User: I have a target, the archaeal replication protein RepA, and a 63-residue minibinder.

Target: MYQMWLYMEGVRLTPVRRAPSKHRKIKDIDEKDIRISLIGAVISKKDFEFILDDGTGQINVICEEDVDFKEGDLVRVVGRLFTDVVQAEIVKKVEDMDMDLYNSVYELIKEYF

Starting binder: QPRREYEEILRALREKQPNVFEHMPGGPIEAAEIEEDPDFDRRAARFLPDFRRLLREAAARRQ

Co-folded model of the target and the binder:
């Protein structure tokens, strides 16, 4: 994994990861998922963890560092799934999001992909 | 042909709806998944008409 970051040949600008993340809503998390991507609101933030609520469920997220977001913020979390906790690799505030379109596209992707 | 049409829509979506773009099969994080799906062209061909409708409806709501 680490040496994949040295893959600059052919102008690859993004890091190559072992397993791509699966875009999920919490209700659809599969126990076999390794890395997942979630979008939801922060509803209980303490130190290096918070609860994410995406409207279909709640899940605990553990961060490695103190990040500058607060309760009520909409965030995207990419991380590894462990039983009922996500170990976050990326947490990023989401702004100006058309949630109705996102939710409709999410369900459409599930239907065809 | 459906793969080309899908990729053209992704490029346009990247500018107008970046959060939806990141979720799409074959987006910047999920590119490897597309290459490993032997049915991608068939799924894309079936997906595109409904996806275009959703985009039109979303644009109409913002008007």
């Amino acid at each position: 994994m680490y040496q994949m970051w040295l893959y600059m040949e052919g102008v690859r600008l993004t890091p190559v990861r072992r397993a791509p993340s699966k875009h999920r809503k919490i209700k659809d998390i599969d126990e076999k998922d390794i890395r997942i991507s979630l979008i939801g609101a922060v509803i209980s933030k303490k130190d290096f963890e918070f609860i994410l609520d995406d409207g279909t469920g709640q899940i605990n997220v553990i961060c490695e560092e103190d990040v500058d977001f607060k309760e009520g913020d909409l965030v995207r979390v990419v991380g590894r799934l462990f039983t009922d906790v996500v170990q976050a690799e990326i947490v990023k505030k989401v702004e100006d999001m058309d949630m109705d379109l996102y939710n409709s596209v999410y369900e459409l992707i599930k239907e065809y992909f | 042909q459906p793969r080309r049409e899908y990729e053209e829509i992704l490029r346009a979506l990247r500018e107008k709806q970046p959060n939806v773009f990141e979720h799409m099969p074959g987006g910047p994080i999920e590119a490897a998944e597309i290459e490993e799906d032997p049915d991608f062209d068939r799924r894309a061909a079936r997906f595109l008409p409904d996806f275009r409708r959703l985009l039109r409806e979303a644009a109409a709501r913002r008007q």

Where do they meet?

Model: Mainly along the target's C-terminal helix, with its hydrophobic L101, V105, L108 and I109, and at the neighboring Y112 and F113. The binder's second and fourth helices lie there, while its third reaches target K22 and H23. The structures are computed models, and the binding outcomes are computational predictions drawn from them, not measurements. Each step is compared with the baseline, the best design so far.

User: The first step is E33→D and R43→Y. In helix 3, E33 forms a salt bridge with target K22. In helix 4, R43 hydrogen-bonds to the backbone of target Y112 and rests on F113. What happens?

Model: The variant ranks far worse, with no reliable pose, so the baseline stays. Tyrosine may be unable to reproduce arginine's backbone bond, but the shorter acid at 33 could also matter.

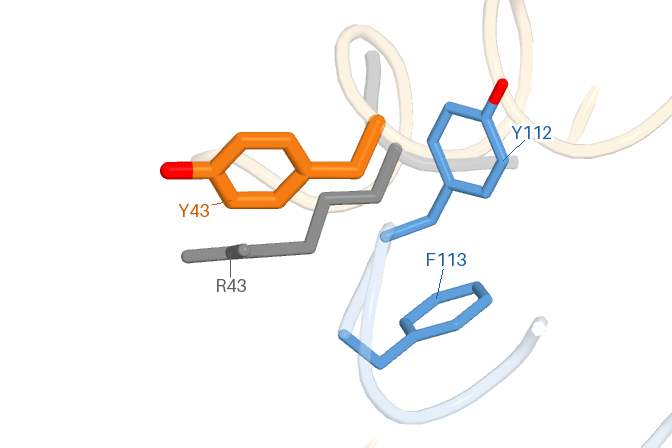
R43→Y near target Y112 and F113, overlaid on the earlier pose, with the old side chain gray, the new one orange and target residues blue. Here and below, any dashes link polar atoms that lie close in one sampled model; the text follows the consensus of the predictions, so the two can differ.

User: What about Q17→K and E30→L? Loop residue Q17 lies against target L101, and E30, in helix 3, against target H23.

Model: The ranking is about the same, and neither is kept. K17 retains target L101 and pairs with D98, while L30 only grazes target S21 and R76. A gain and a loss may cancel.

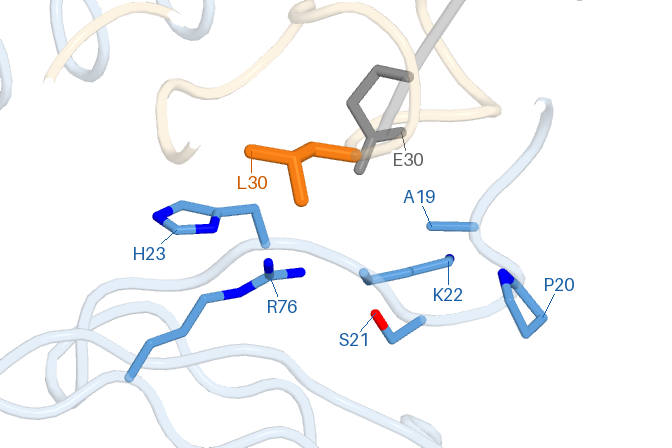
E30→L with target S21, K22, H23 and R76.

User: Next come N19→R in helix 2, P25→V in the following loop and F40→L in helix 4. The old residues touch target M97, I109 and F113, respectively.

Model: This design is predicted to bind worse and is dropped. In a shifted pose, R19 bonds to the target's E95 backbone, V25 moves to M1, and L40 meets Y2 and F113. Losing proline's rigidity or phenylalanine's broad ring might outweigh the new contacts.

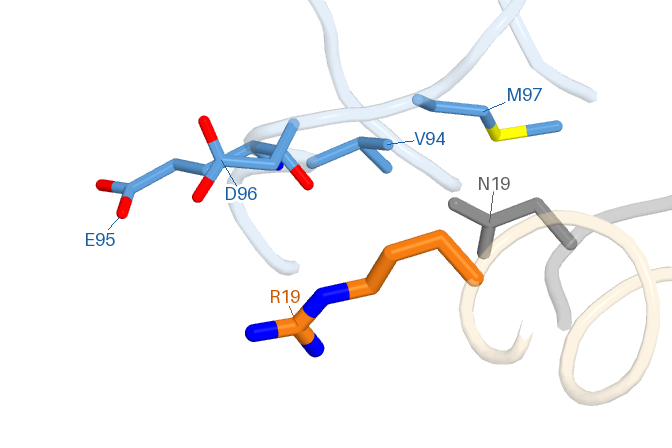
N19→R beside target V94, E95, D96 and M97.

User: And R43→Q with A58→L, both in helix 4? R43 holds target Y112 and F113, and A58 sits against target L101.

Model: The pair is far less likely to bind, by the model, and yields no trustworthy pose. Glutamine is shorter than arginine and uncharged, and leucine could crowd alanine's spot. Neither is retained.

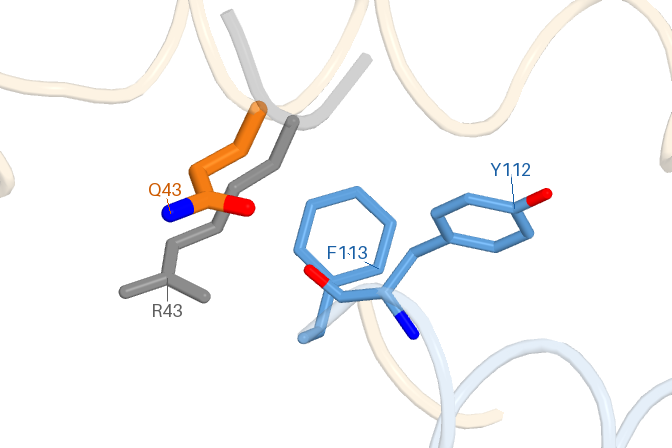
R43→Q near target Y112 and F113, overlaid on the earlier pose.

User: How do Q17→D and F47→H fare? Q17 touches target L101, and F47, in helix 4, nestles among target L108, I109, Y112 and F113.

Model: They rank far worse, with no dependable pose, and are discarded. Both put a more polar group against hydrophobic surface, which is a plausible cause.

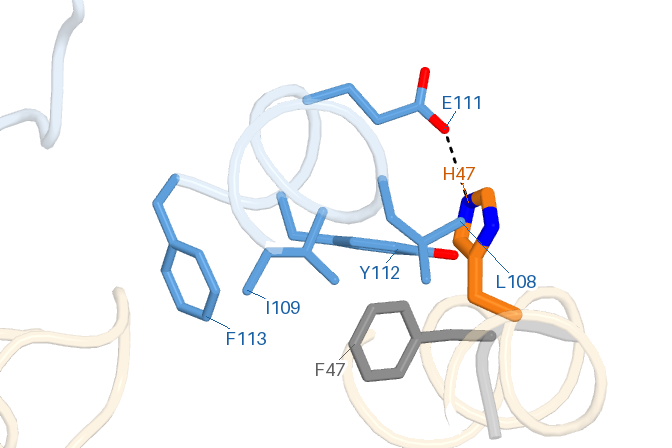
F47→H among target L108, I109, Y112 and F113.

User: Now R46→G and D50→K, in helix 4. R46 leans on target Y112, while D50 touches target L108 and hydrogen-bonds to Y112.

Model: Together they are predicted to improve binding, and they enter the baseline. G46 hardly reaches the target. K50 keeps the hydrogen bond, lies along target L108 and Y112, and forms a salt bridge with E111. A long, positive side chain probably suits this acidic neighborhood, though glycine's share is unknown.

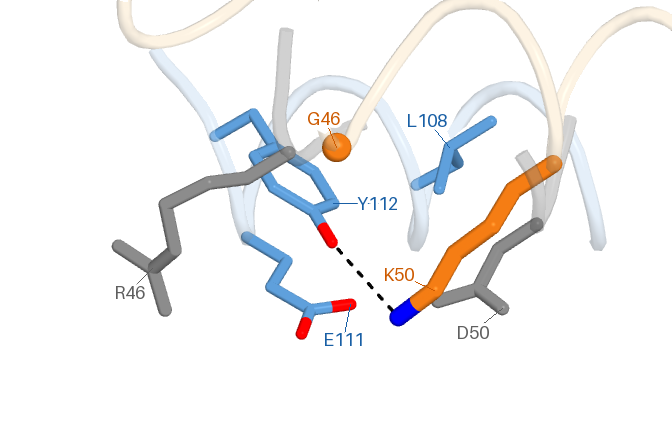
D50→K and R46→G with target L108, E111 and Y112.

User: What of H23→I, E33→L and A58→S? Binder H23, in helix 2, now contacts target R76, V94 and M97. E33 only brushes target P20, and A58 touches target L101.

Model: The design ranks better, so all three carry forward. The pose shifts, placing I23 against target H23, Y102, Y106 and I109 and pairing binder E22 with target R76. S58 keeps target L101 and hydrogen-bonds to D98, while L33 makes no lasting contact. Both hydrophobic packing at 23 and the small hydroxyl at 58 could contribute.

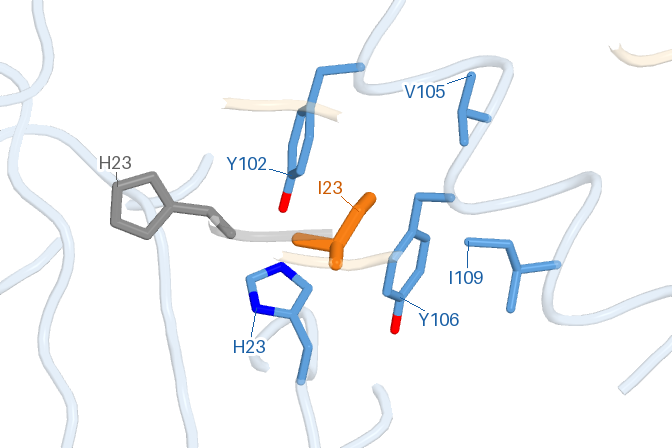
H23→I with target H23, Y102, Y106 and I109, the old binder overlaid on the new pose.

User: Then E7→F and I29→F? E7, in helix 1, has no regular target contact. I29, in helix 3, lies against target S21, K22, H23 and S37.

Model: Predicted binding is essentially unchanged, as is the baseline. F7 stays off the target, and F29 only skims target R18, P20, S21 and R76. The packing that isoleucine had here seems dispensable.

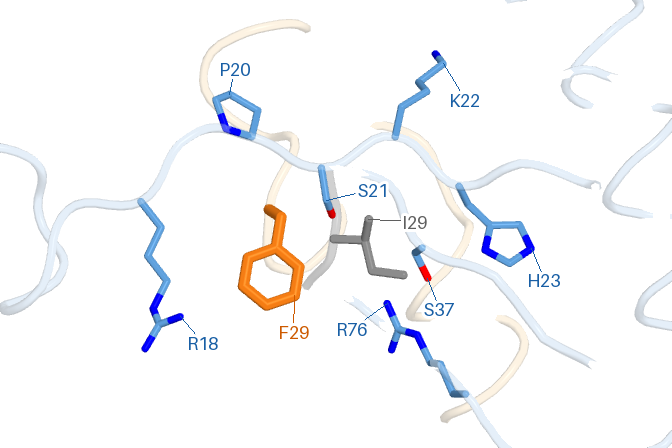
I29→F near target R18, P20, S21, K22, H23, S37 and R76.

User: Consider R43→M, F51→V and R61→L, all in helix 4. R43 engages target Y112 and F113, F51 covers target V105, and R61 now forms a salt bridge with target D98.

Model: These are predicted to impair binding severely and are rejected. M43 touches target F113 but loses the backbone bond, V51 scarcely reaches L108, and L61 has no steady partner. Each removes an interaction, so the blame cannot be divided.

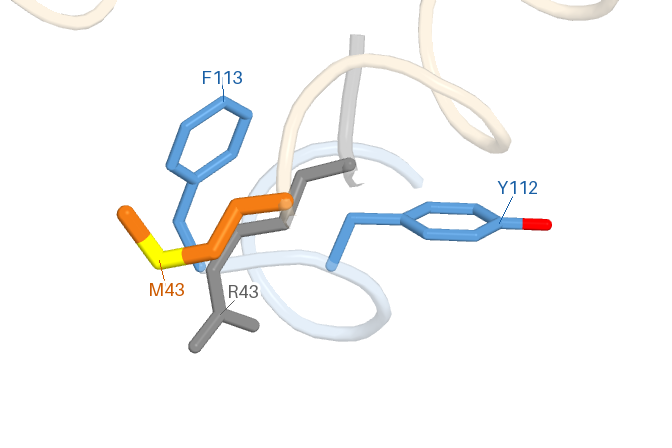
R43→M beside target Y112 and F113.

User: What about N19→R with F40→M? N19 now bonds to the target's E95 backbone and touches M97, and F40 rests on target F113.

Model: That ranks worse, and the baseline holds. R19 merely grazes target V94 and D96, while M40 still meets F113. The lost bond or the lost ring may be responsible. Both steps with R19 also replace F40, so the effects remain entangled.

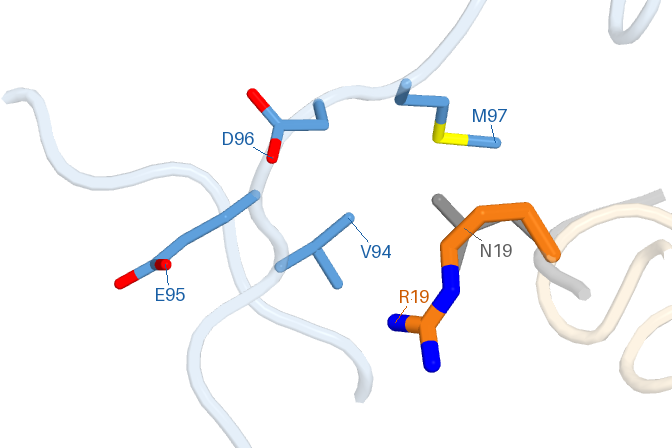
N19→R with target V94, E95, D96 and M97.

User: Next are N19→W, E22→W and L54→E. N19 contacts target E95 and M97, and E22, in helix 2, pairs with target R76. L54, in helix 4, lies on target S104, V105 and L108.

Model: By the model, this variant is less likely to bind, so it is set aside. The pose shifts, with W19 on target M97, L101, Y102 and V105, and W22 on I39, R76 and V94. E54 keeps only target S104. The added aromatic packing may not repay the lost salt bridge and a charge placed beside hydrophobic surface.

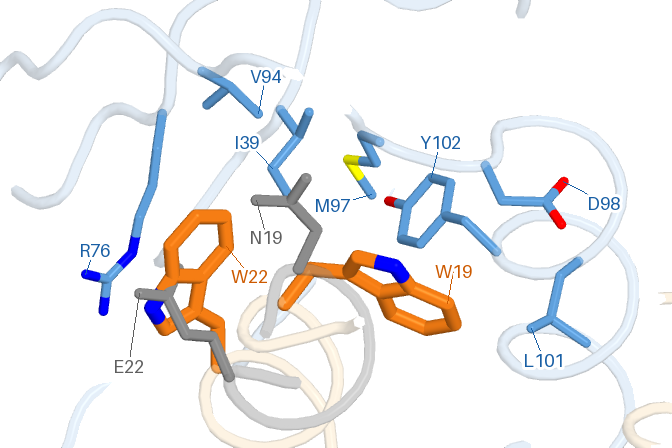
N19→W and E22→W with target I39, R76, V94, M97, L101 and Y102, the old binder overlaid on the new pose.

User: And F21→Y with E22→D, in helix 2? F21 has no steady target contact, and E22 has its bridge to target R76.

Model: They rank level with the baseline and are not adopted. Y21 stays clear of the target and D22 preserves the bridge, suggesting that either acid serves.

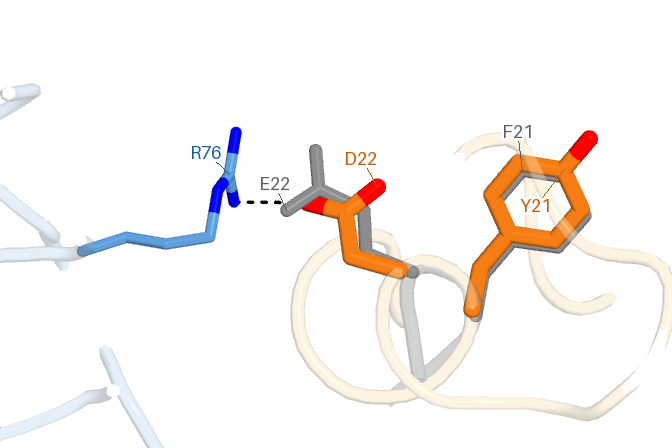
E22→D and F21→Y with target R76.

User: How about I23→V and I29→V? Binder I23 touches target H23, Y102, Y106 and I109, and I29 touches target S21, K22, H23 and S37.

Model: Predicted binding hardly moves, so the isoleucines stay. V23 keeps target H23 and Y102, while V29 loses K22 but forms a backbone hydrogen bond with target S21. Slightly smaller branched residues appear to be tolerated.

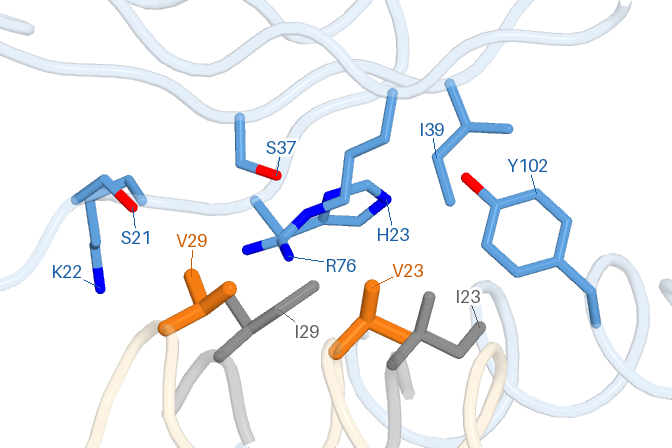
I29→V and I23→V with target S21, K22, H23, S37 and Y102.

User: Now F51→V and R61→I, where F51 covers target V105 and R61 pairs with target D98.

Model: The design is predicted to bind far worse and is dropped. The pose shifts, V51 barely meets target L108, and I61 has no stable contact. Valine is probably too short to replace the ring, and isoleucine cannot form a salt bridge. Either loss could dominate.

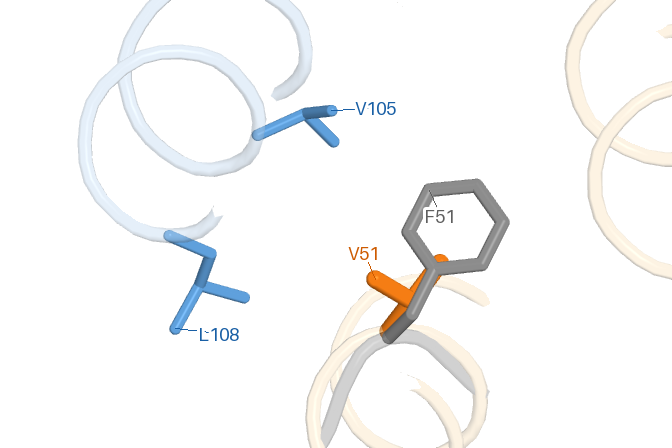
F51→V near target V105 and L108.

User: What if R61→I comes with F47→L? R61 has that D98 bridge, and F47 sits among target L108, I109, Y112 and F113.

Model: This too ranks far worse, leaving the baseline in place. L47 keeps the same partners in a shifted pose, while I61 again has none. That casts suspicion on losing R61, although leucine may also fill the space less well.

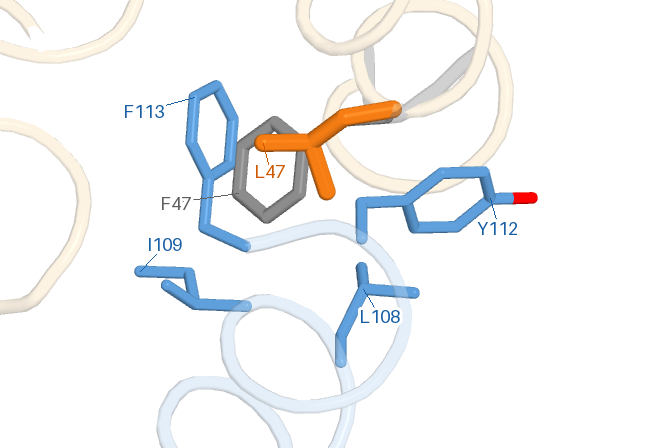
F47→L among target L108, I109, Y112 and F113, the old binder overlaid on the new pose.

User: Then N19→D and G27→S? N19 contacts the target's E95 backbone and M97. G27, in the loop before helix 3, has no consistent target contact.

Model: The pair is more likely to bind, by the model, and joins the baseline. As the pose shifts, D19 lies against target V94 and M97, S27 reaches target I109, and binder Q17 bonds to the target's D98 backbone. Serine may steady the loop. Evidently the bond to E95 is not essential.

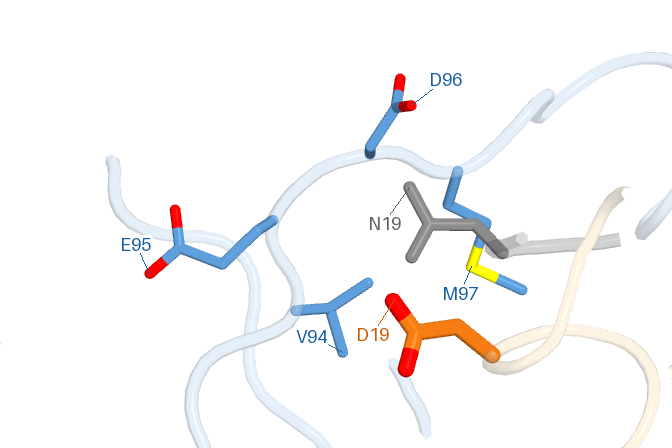
N19→D beside target V94, E95, D96 and M97.

User: What about I29→F and E36→D? I29 now rests on target I109 and F113, and loop residue E36 has no steady contact.

Model: The ranking is much the same, and neither change is kept. The pose shifts, F29 moves to target R76, and D36 remains unengaged. Binder S27 and P28 lose target I109, but D19 pairs with target K92, perhaps compensating.

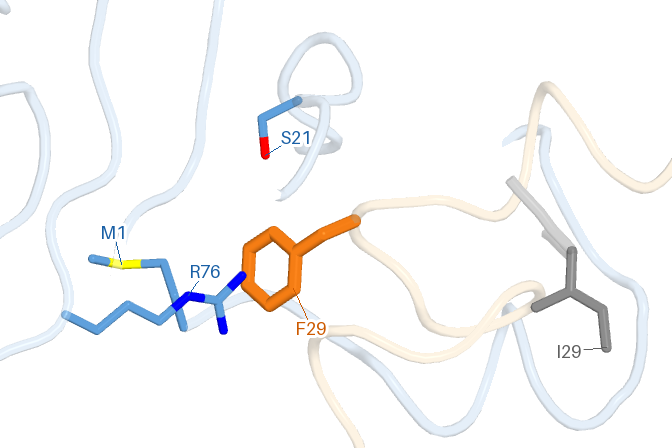
I29→F with target M1, S21 and R76, the old binder overlaid on the new pose.

User: And R3→W, R14→L and R61→K? R3 and R14, in helix 1, make no steady target contact, while R61 pairs with target D98.

Model: The variant ranks far worse, lacks a credible pose and is discarded. Lysine keeps the charge but may miss arginine's geometry, or the new hydrophobic residues may disturb the binder's fold. The contacts cannot settle it.

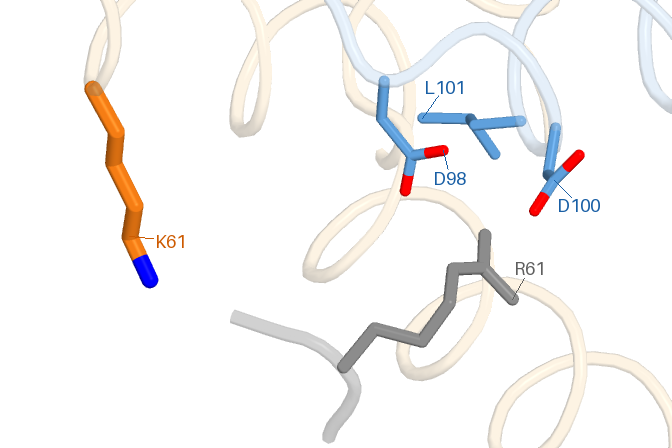
R61→K near target D98, D100 and L101, overlaid on the earlier pose.

User: Which design comes out best overall?

Model: The one carrying N19→D, H23→I, G27→S, E33→L, R46→G, D50→K and A58→S. It ranks far better than the start, and its predicted interface is confident.

Final binder: QPRREYEEILRALREKQPDVFEIMPGSPIEAALIEEDPDFDRRAAGFLPKFRRLLRESAARRQ

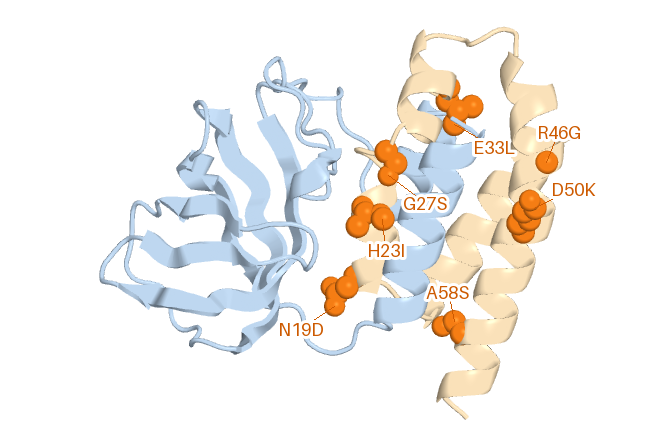
The whole final complex, with the target pale blue, the binder pale orange and side chains that differ from the start as orange spheres.

User: So what does this target want from a binder?

Model: The predictions favor hydrophobic cover for its C-terminal helix. Binder F47, F51 and L54 span target V105, L108, I109, Y112 and F113, with F40 also on F113 and V20 on L101 and Y102. At binder position 23, isoleucine or valine suits target H23 and Y102.

Around that core, they favor matched polar groups: R43 for the target's Y112 backbone, K50 for Y112, R61 and a small S58 for target D98, and an acid at 22 for target R76. The best design also has aspartate at 19 and serine at 27, while position 29 accepts several hydrophobic residues.

They disfavor designs that replace R43 or R61, shrink F47 or F51, put polar groups at 47 or 54, or combine a bulky residue at 19 with the loss of F40 or L54. Because every step combines changes, each single-position preference remains an inference.